How does an antibody grip a surface where acids and bases lie side by side, among small residues that leave the backbone exposed? That is the problem posed by this site on a protein phosphatase from Halobacteriales.

Target: MHRVAENLHVGGLDAAGDGAALRAAGIETVVGLTHDPSTGGYPDGVRVVREPMVDGPRNDATAFERVVDATRGTLAAGERTLVHCSAGSSRSVTVAAAALAGVTDRGLAAALGAVLSRRPPADPHPAPVRRANPIRGGRGWRALPYHN

Starting antibody Fv: VH: EVKLHQSGAELVNPGASVKISCKAPGYTPTSFLMEWVKQRPGHGLEWIGEIRLSDGTTNYNEKFKDKATFTADTSSNTAYMQLSSLTSDDSAVYYCAKNRISYWGQGTTVTVSS VL: DIELTQSPSSMYASLGERVTITCKASQDIRWHLNWFQQKPGKSPKTLIYHASNLADGVPSRFSGSGSGQDYSLIISSLEFEDMGIYYCLQLYSTPYTFGGGTKLELK

Here is the predicted structure of the unmutated complex.
Amino acid sequence: MHRVAENLHVGGLDAAGDGAALRAAGIETVVGLTHDPSTGGYPDGVRVVREPMVDGPRNDATAFERVVDATRGTLAAGERTLVHCSAGSSRSVTVAAAALAGVTDRGLAAALGAVLSRRPPADPHPAPVRRANPIRGGRGWRALPYHN
Amino acid sequence: EVKLHQSGAELVNPGASVKISCKAPGYTPTSFLMEWVKQRPGHGLEWIGEIRLSDGTTNYNEKFKDKATFTADTSSNTAYMQLSSLTSDDSAVYYCAKNRISYWGQGTTVTVSS
Amino acid sequence: DIELTQSPSSMYASLGERVTITCKASQDIRWHLNWFQQKPGKSPKTLIYHASNLADGVPSRFSGSGSGQDYSLIISSLEFEDMGIYYCLQLYSTPYTFGGGTKLELK
């Protein structure tokens, strides 16, 4: 897994199932986007948010919004968070970028650039990236009521 | 499971001040927000506010801005809440909470005597 | 401030019954809702966070659902240990606010 911002990591199933790596990074919350959980389940001692979703144009918009809102909440509260999909290259990259954009009050393009520069395997599908764009959705994701 | 440990019960006189502590486990990163909640019988639960341990930034419920003062000690992963100018309305159980109020401390009972 | 209205304020139910408790927000809170249980003299115990995520160690008979302004906590088959008071809490906008509670008693 790679740290892509303060309190935000992106990875695949192998990272999500690696209790030693999660403890070493201080991960408190895992946001899981795979249909099946990590091999052998998630390690003890982490809080788990599950929102299984498909990659590409059939990605469910409500599921995407719900998990982005959950991830924004964890980041705003200072929870050290891992967002993972299977390989950590598409779904988790887009969710992380959308959450980062909301928390930092930046455009999606700037947040996605930050994630891409820090996660070399990242290659997100364009369809969920278009859905995450705040310009398309009017207000987009609201900045949290408190934070610098 | 995250265990938040709060300081013990307080019996105090009107007009005095009290300081409640809430300690998070030493392995917890310090960038988190600690939340504070008041519970009185018949008045439900009220969010008092929050403090980020790492930089001491605070956000108070306007209702409590003149009653509560938050501080933190990052070296011990401990947050503090001071309640000032105590009245009988301040008699309550006070909780700290973490991770968007998903883990709760055991509570600290404050009793303001006559 | 966002107001949360819980229904019912109290109820009686029998062991094995399905129990539904509702929480209505005065505005859209976009799944930023927790449910917790409190027993007399005890600290709160979180059951559900972010509308539908079951907290660790909470029995699978508990579930949460909802969106927008309308949220529900469901106990699929009531057990004796489920007696207590249930609260909802919104974390969408500060000040964070709590429902008035639902007292669940054995019939």

Every structure and binding outcome here is a computer prediction, not a measurement. H: and L: mark the binder's heavy and light chains, each numbered sequentially; target residues have no prefix. The baseline is the best design so far.

## Step 1

What is the predicted outcome of L:arginine 30 to tryptophan, L:histidine 32 to arginine and L:tyrosine 92 to arginine?

Result: A large reduction in predicted binding, with no reliable pose. In the baseline, L:Arg30 forms a salt bridge with Asp69 and L:His32 rests against it. Bulkier side chains may crowd this helix.

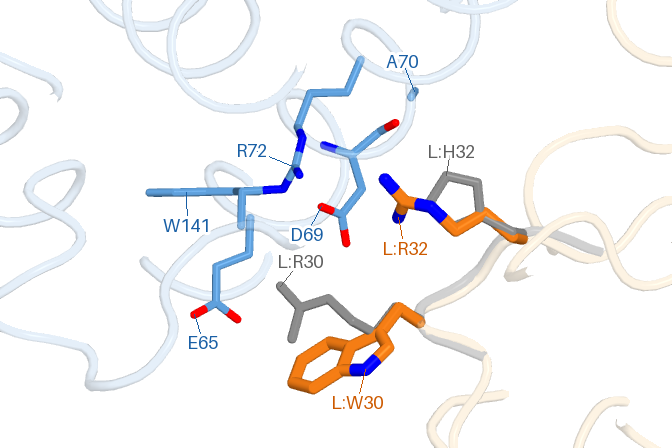
L:Arg32 and L:Trp30 are overlaid on the earlier pose near Glu65 and Asp69, with old side chains gray, new ones orange and target residues blue. Throughout, dashed lines are the polar contacts of just the one model drawn; the discussion ignores those that don't recur across predictions.

## Step 2

Do L:arginine 30 to tyrosine, L:asparagine 53 to isoleucine and L:serine 93 to arginine weaken predicted binding?

Result: Yes, modelled binding is far weaker, and placement is uncertain. Tyrosine cannot keep the Asp69 salt bridge, and isoleucine lacks the amide that probably bonds L:Asn53 to the Arg50 backbone.

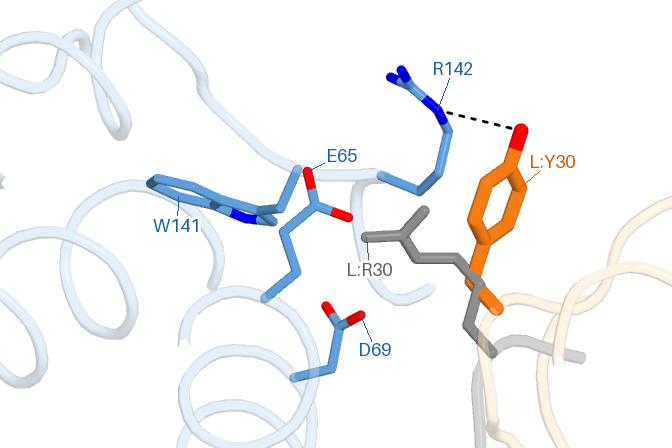
L:Tyr30 replaces arginine near Glu65 and Asp69.

## Step 3

Is a colleague right to expect poorer binding from H:phenylalanine 32 to tyrosine, L:asparagine 53 to leucine and L:serine 93 to arginine?

Result: Yes, predicted binding falls sharply. H:Phe32 and L:Ser93 only graze the target, so suspicion falls on L:Asn53's hydrogen bond, though no trustworthy pose confirms this.

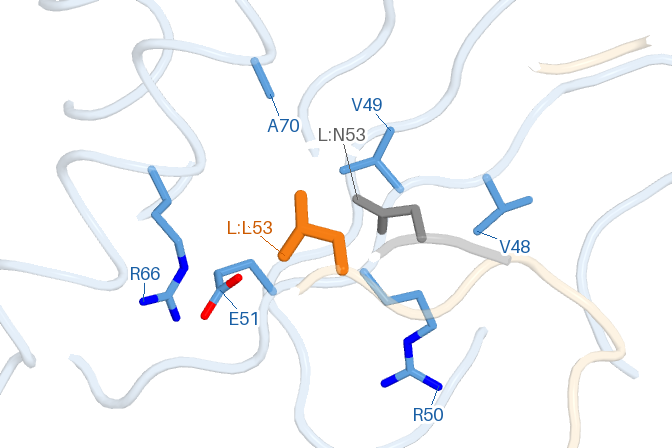
L:Leu53 replaces asparagine near Val49 and Arg50.

## Step 4

What follows from H:proline 29 to arginine, H:serine 31 to tyrosine and H:arginine 100 to tyrosine?

Result: A large loss of computed binding, without a dependable structure. In the baseline, H:Pro29 meets Arg80, H:Ser31 hydrogen-bonds to Asn7, and H:Arg100 lies over Gly73 and Ala77. Repulsion from Arg80 or ill-fitting rings could be responsible.

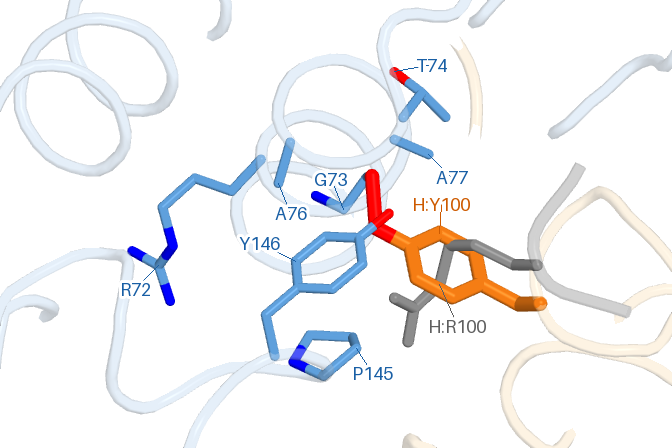
H:Tyr100 replaces arginine near Gly73 and Ala77.

## Step 5

Do H:threonine 28 to lysine, H:threonine 58 to isoleucine and L:tyrosine 49 to isoleucine make a weaker predicted binder?

Result: Yes, much weaker in the prediction, with no settled pose. The threonines have little or no target contact, whereas framework residue L:Tyr49 lies along Arg47, Val48 and Val49 and hydrogen-bonds to the Val48 backbone. Losing its ring and hydroxyl is the likeliest cause.

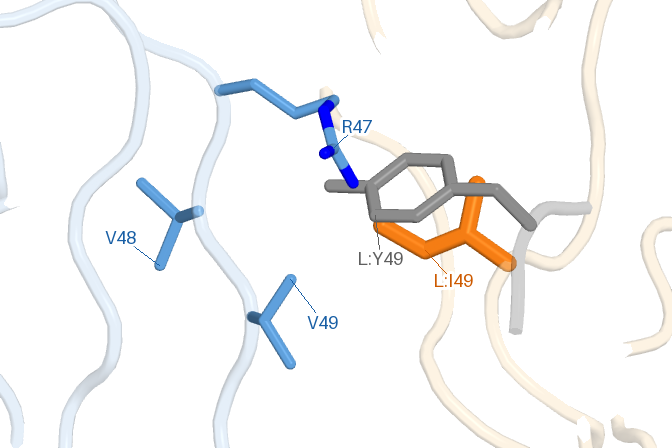
L:Ile49 replaces tyrosine near Arg47, Val48 and Val49.

## Step 6

Should we expect poorer binding, as a colleague does, from H:serine 31 to glycine, H:asparagine 99 to leucine and H:serine 102 to threonine?

Result: Yes, predicted binding is far poorer, and the new contacts are unresolved. Glycine offers Asn7 no hydroxyl, and leucine would put hydrocarbon against charged Glu79. Threonine, beside Arg47, seems the mildest replacement.

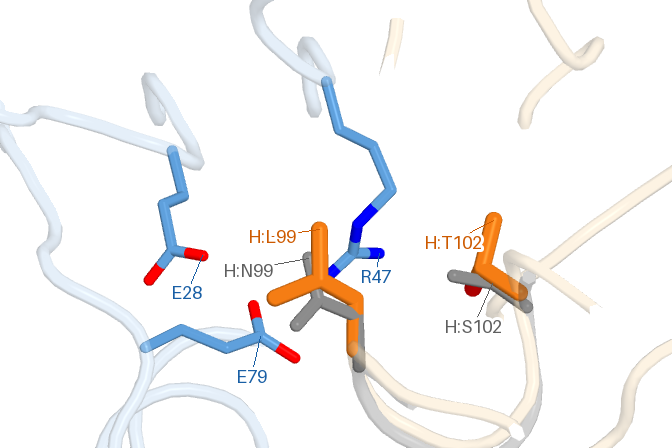
The replacements H:Leu99 and H:Thr102 appear with Glu28, Arg47 and Glu79.

## Step 7

What comes of H:leucine 33 to valine, H:lysine 98 to arginine and L:serine 93 to valine?

Result: A reduction in predicted binding. H:Val33 keeps the backbone bond to Ala77 and adds Leu144, H:Arg98 retains the Glu28 salt bridge, and L:Val93 meets Gly140. These contacts do not explain the decline.

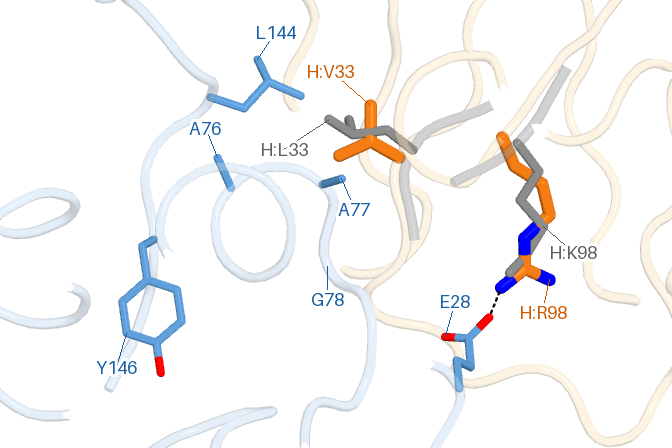
The replacements H:Val33 and H:Arg98 appear with Glu28, Ala77 and Leu144.

## Step 8

Do H:leucine 33 to valine, L:tyrosine 49 to phenylalanine and L:asparagine 53 to aspartate weaken modelled binding?

Result: Yes, it is predicted to be far weaker, with no convincing placement. Phenylalanine lacks the hydroxyl that presumably bonds to Val48, while aspartate brings charge beside Val49. Neither effect is isolated.

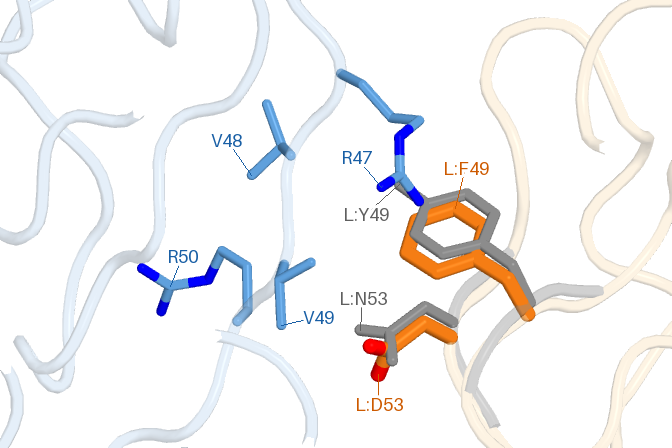
The replacements L:Phe49 and L:Asp53 are overlaid on the earlier pose beside Arg47 through Arg50.

## Step 9

Is it true, as a colleague thinks, that H:proline 29 to serine, H:threonine 57 to serine and L:serine 52 to arginine lower predicted binding?

Result: No, predicted binding is stronger, and all three enter the baseline. H:Ser29 keeps the Arg80 contact, and H:Ser57 stays off the interface. L:Arg52 reaches Arg66, where serine had no lasting contact. That packing may outweigh the like charges, or serine may relax the heavy-chain loop.

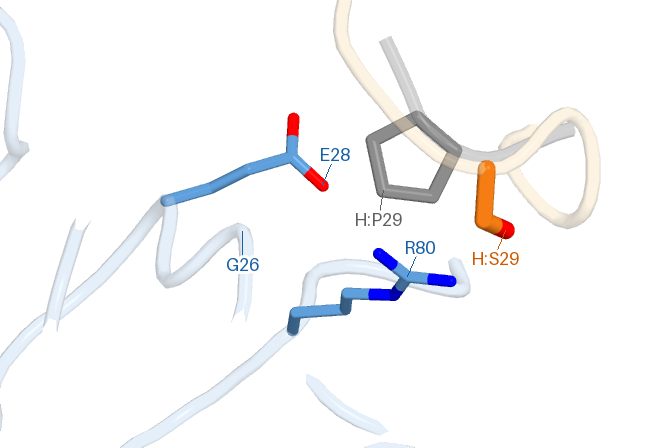
H:Ser29 replaces proline near Gly26, Glu28 and Arg80.

## Step 10

What is the outcome of H:phenylalanine 32 to isoleucine, H:asparagine 99 to lysine and L:histidine 50 to tryptophan?

Result: Computed binding drops. H:Ile32 remains peripheral, and H:Lys99 touches Glu28 and Glu79 without forming a salt bridge. L:Trp50 covers Asp69, Ala70 and Gly73 but loses histidine's hydrogen bonds to the helix backbone, while L:His32 leaves Asp69. Extra bulk may be a poor exchange for polar fit.

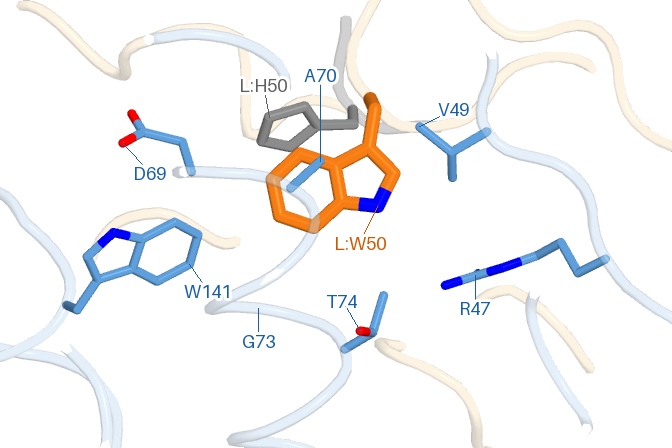
L:Trp50 replaces histidine near Asp69, Ala70 and Gly73.

## Step 11

Do H:serine 29 to methionine, H:aspartate 55 to glycine and L:tyrosine 49 to methionine weaken computed binding?

Result: Yes, the predicted loss is large. H:Met29 still meets Arg80, and H:Gly55, like the aspartate, has no stable contact. L:Met49 keeps Arg47 but loses both packing and hydrogen bonding with Val48, again suggesting that this strand suits tyrosine.

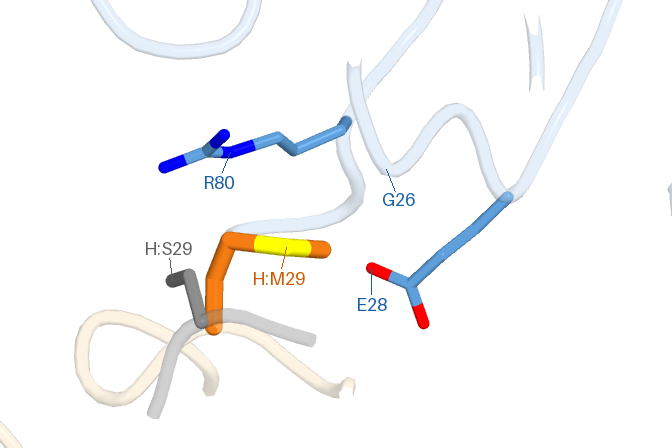
H:Met29 replaces serine near Gly26, Glu28 and Arg80.

## Step 12

Would you share a colleague's expectation of poorer binding from H:serine 102 to threonine, L:histidine 32 to asparagine and L:arginine 52 to lysine?

Result: No, modelled binding strengthens, and all three are carried forward. H:Thr102 rests more fully against Arg47. L:Asn32 trades histidine's packing for a hydrogen bond to Asp69, and L:His50 also bonds to that acid, while L:Arg30 switches to Glu65. L:Lys52 stays against Arg66 and adds a Glu51 salt bridge and a bond to the Arg50 backbone. Better polar pairing plausibly explains the shared gain.

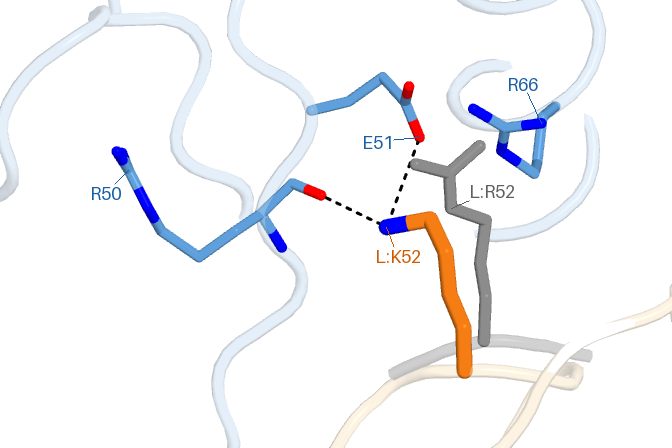
L:Lys52 replaces arginine near Arg50, Glu51 and Arg66.

## Step 13

What happens with L:arginine 30 to glycine, L:lysine 52 to arginine and L:asparagine 53 to aspartate?

Result: Predicted binding declines. Glycine gives up the Glu65 salt bridge, and L:Arg52 keeps Glu51 but loses the Arg50 backbone bond. L:Asp53 gains a salt bridge to Arg66, apparently too little compensation, and L:Asp56 now sits near the like-charged Asp44.

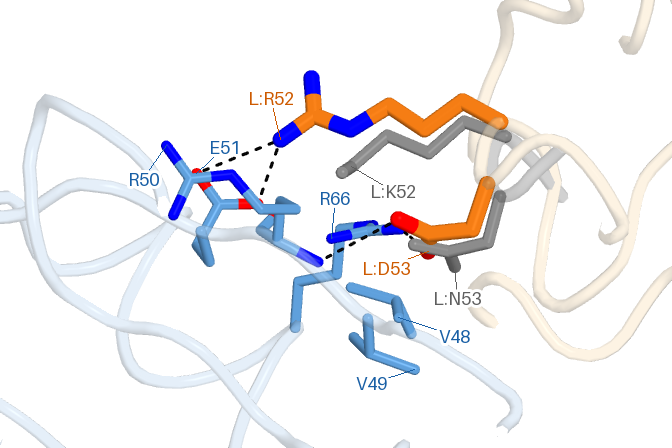
The replacements L:Arg52 and L:Asp53 appear with Arg50, Glu51 and Arg66.

## Step 14

Do H:glutamate 35 to arginine, H:tyrosine 103 to phenylalanine and L:asparagine 53 to glutamine make a weaker predicted binder?

Result: Yes, computed binding is weaker. L:Gln53 preserves asparagine's contacts, but H:Phe103 loosens from Arg47 and H:Arg35 merely brushes Ala77. Heavy-chain hydrogen bonds to Glu6, Glu28 and Gly45 disappear while one to Gly78 forms, perhaps because the charge reversal shifts the loops.

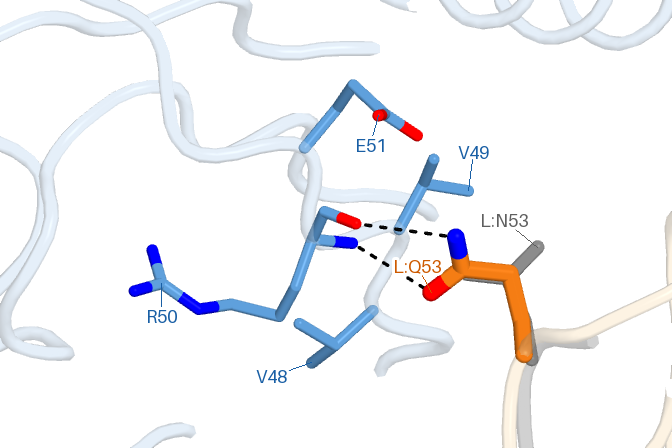
L:Gln53 replaces asparagine near Val49 and Arg50.

## What does this target want?

The best design comes from step 12 and is predicted to bind far better than the start. It carries H:Ser29, H:Ser57, H:Thr102, L:Asn32 and L:Lys52.

Final design: VH: EVKLHQSGAELVNPGASVKISCKAPGYTSTSFLMEWVKQRPGHGLEWIGEIRLSDGSTNYNEKFKDKATFTADTSSNTAYMQLSSLTSDDSAVYYCAKNRITYWGQGTTVTVSS VL: DIELTQSPSSMYASLGERVTITCKASQDIRWNLNWFQQKPGKSPKTLIYHAKNLADGVPSRFSGSGSGQDYSLIISSLEFEDMGIYYCLQLYSTPYTFGGGTKLELK

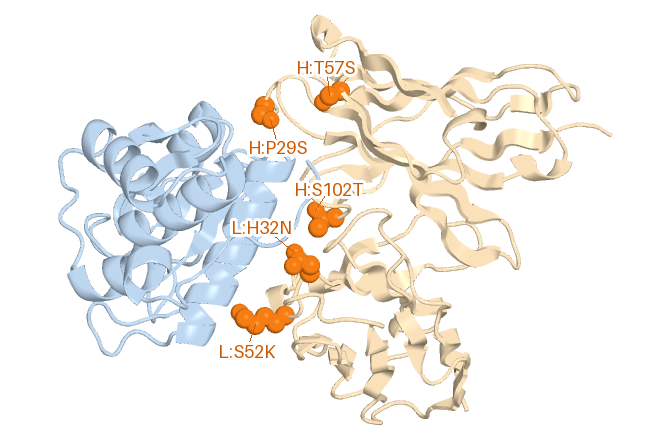
The final complex shows the target in pale blue and the binder in pale orange, with replaced side chains as orange spheres.

Along the target's strand, the predictions favor side chains that hydrogen-bond to exposed backbone: L:Tyr49 for Val48, and L:Asn53 and L:Lys52 for Arg50, the lysine also pairing with Glu51. On the helix, they favor compact polar partners for Asp69, L:Asn32 and L:His50, and a positive L:Arg30 for Glu65.

In the heavy chain, the favored arrangement has a small hydroxyl at H:Ser31 for Glu6 and Asn7, the H:Leu33 backbone and H:Arg100 against Ala77, and positive H:Lys98 with polar H:Asn99 for Glu28. H:Thr102 and H:Tyr103 cover Arg47.

Because replacements come in groups, these individual preferences remain inferences. Overall, the predictions argue against removing L:Tyr49, making L:Asn53 hydrophobic, or trading well-paired polar side chains for bulky rings.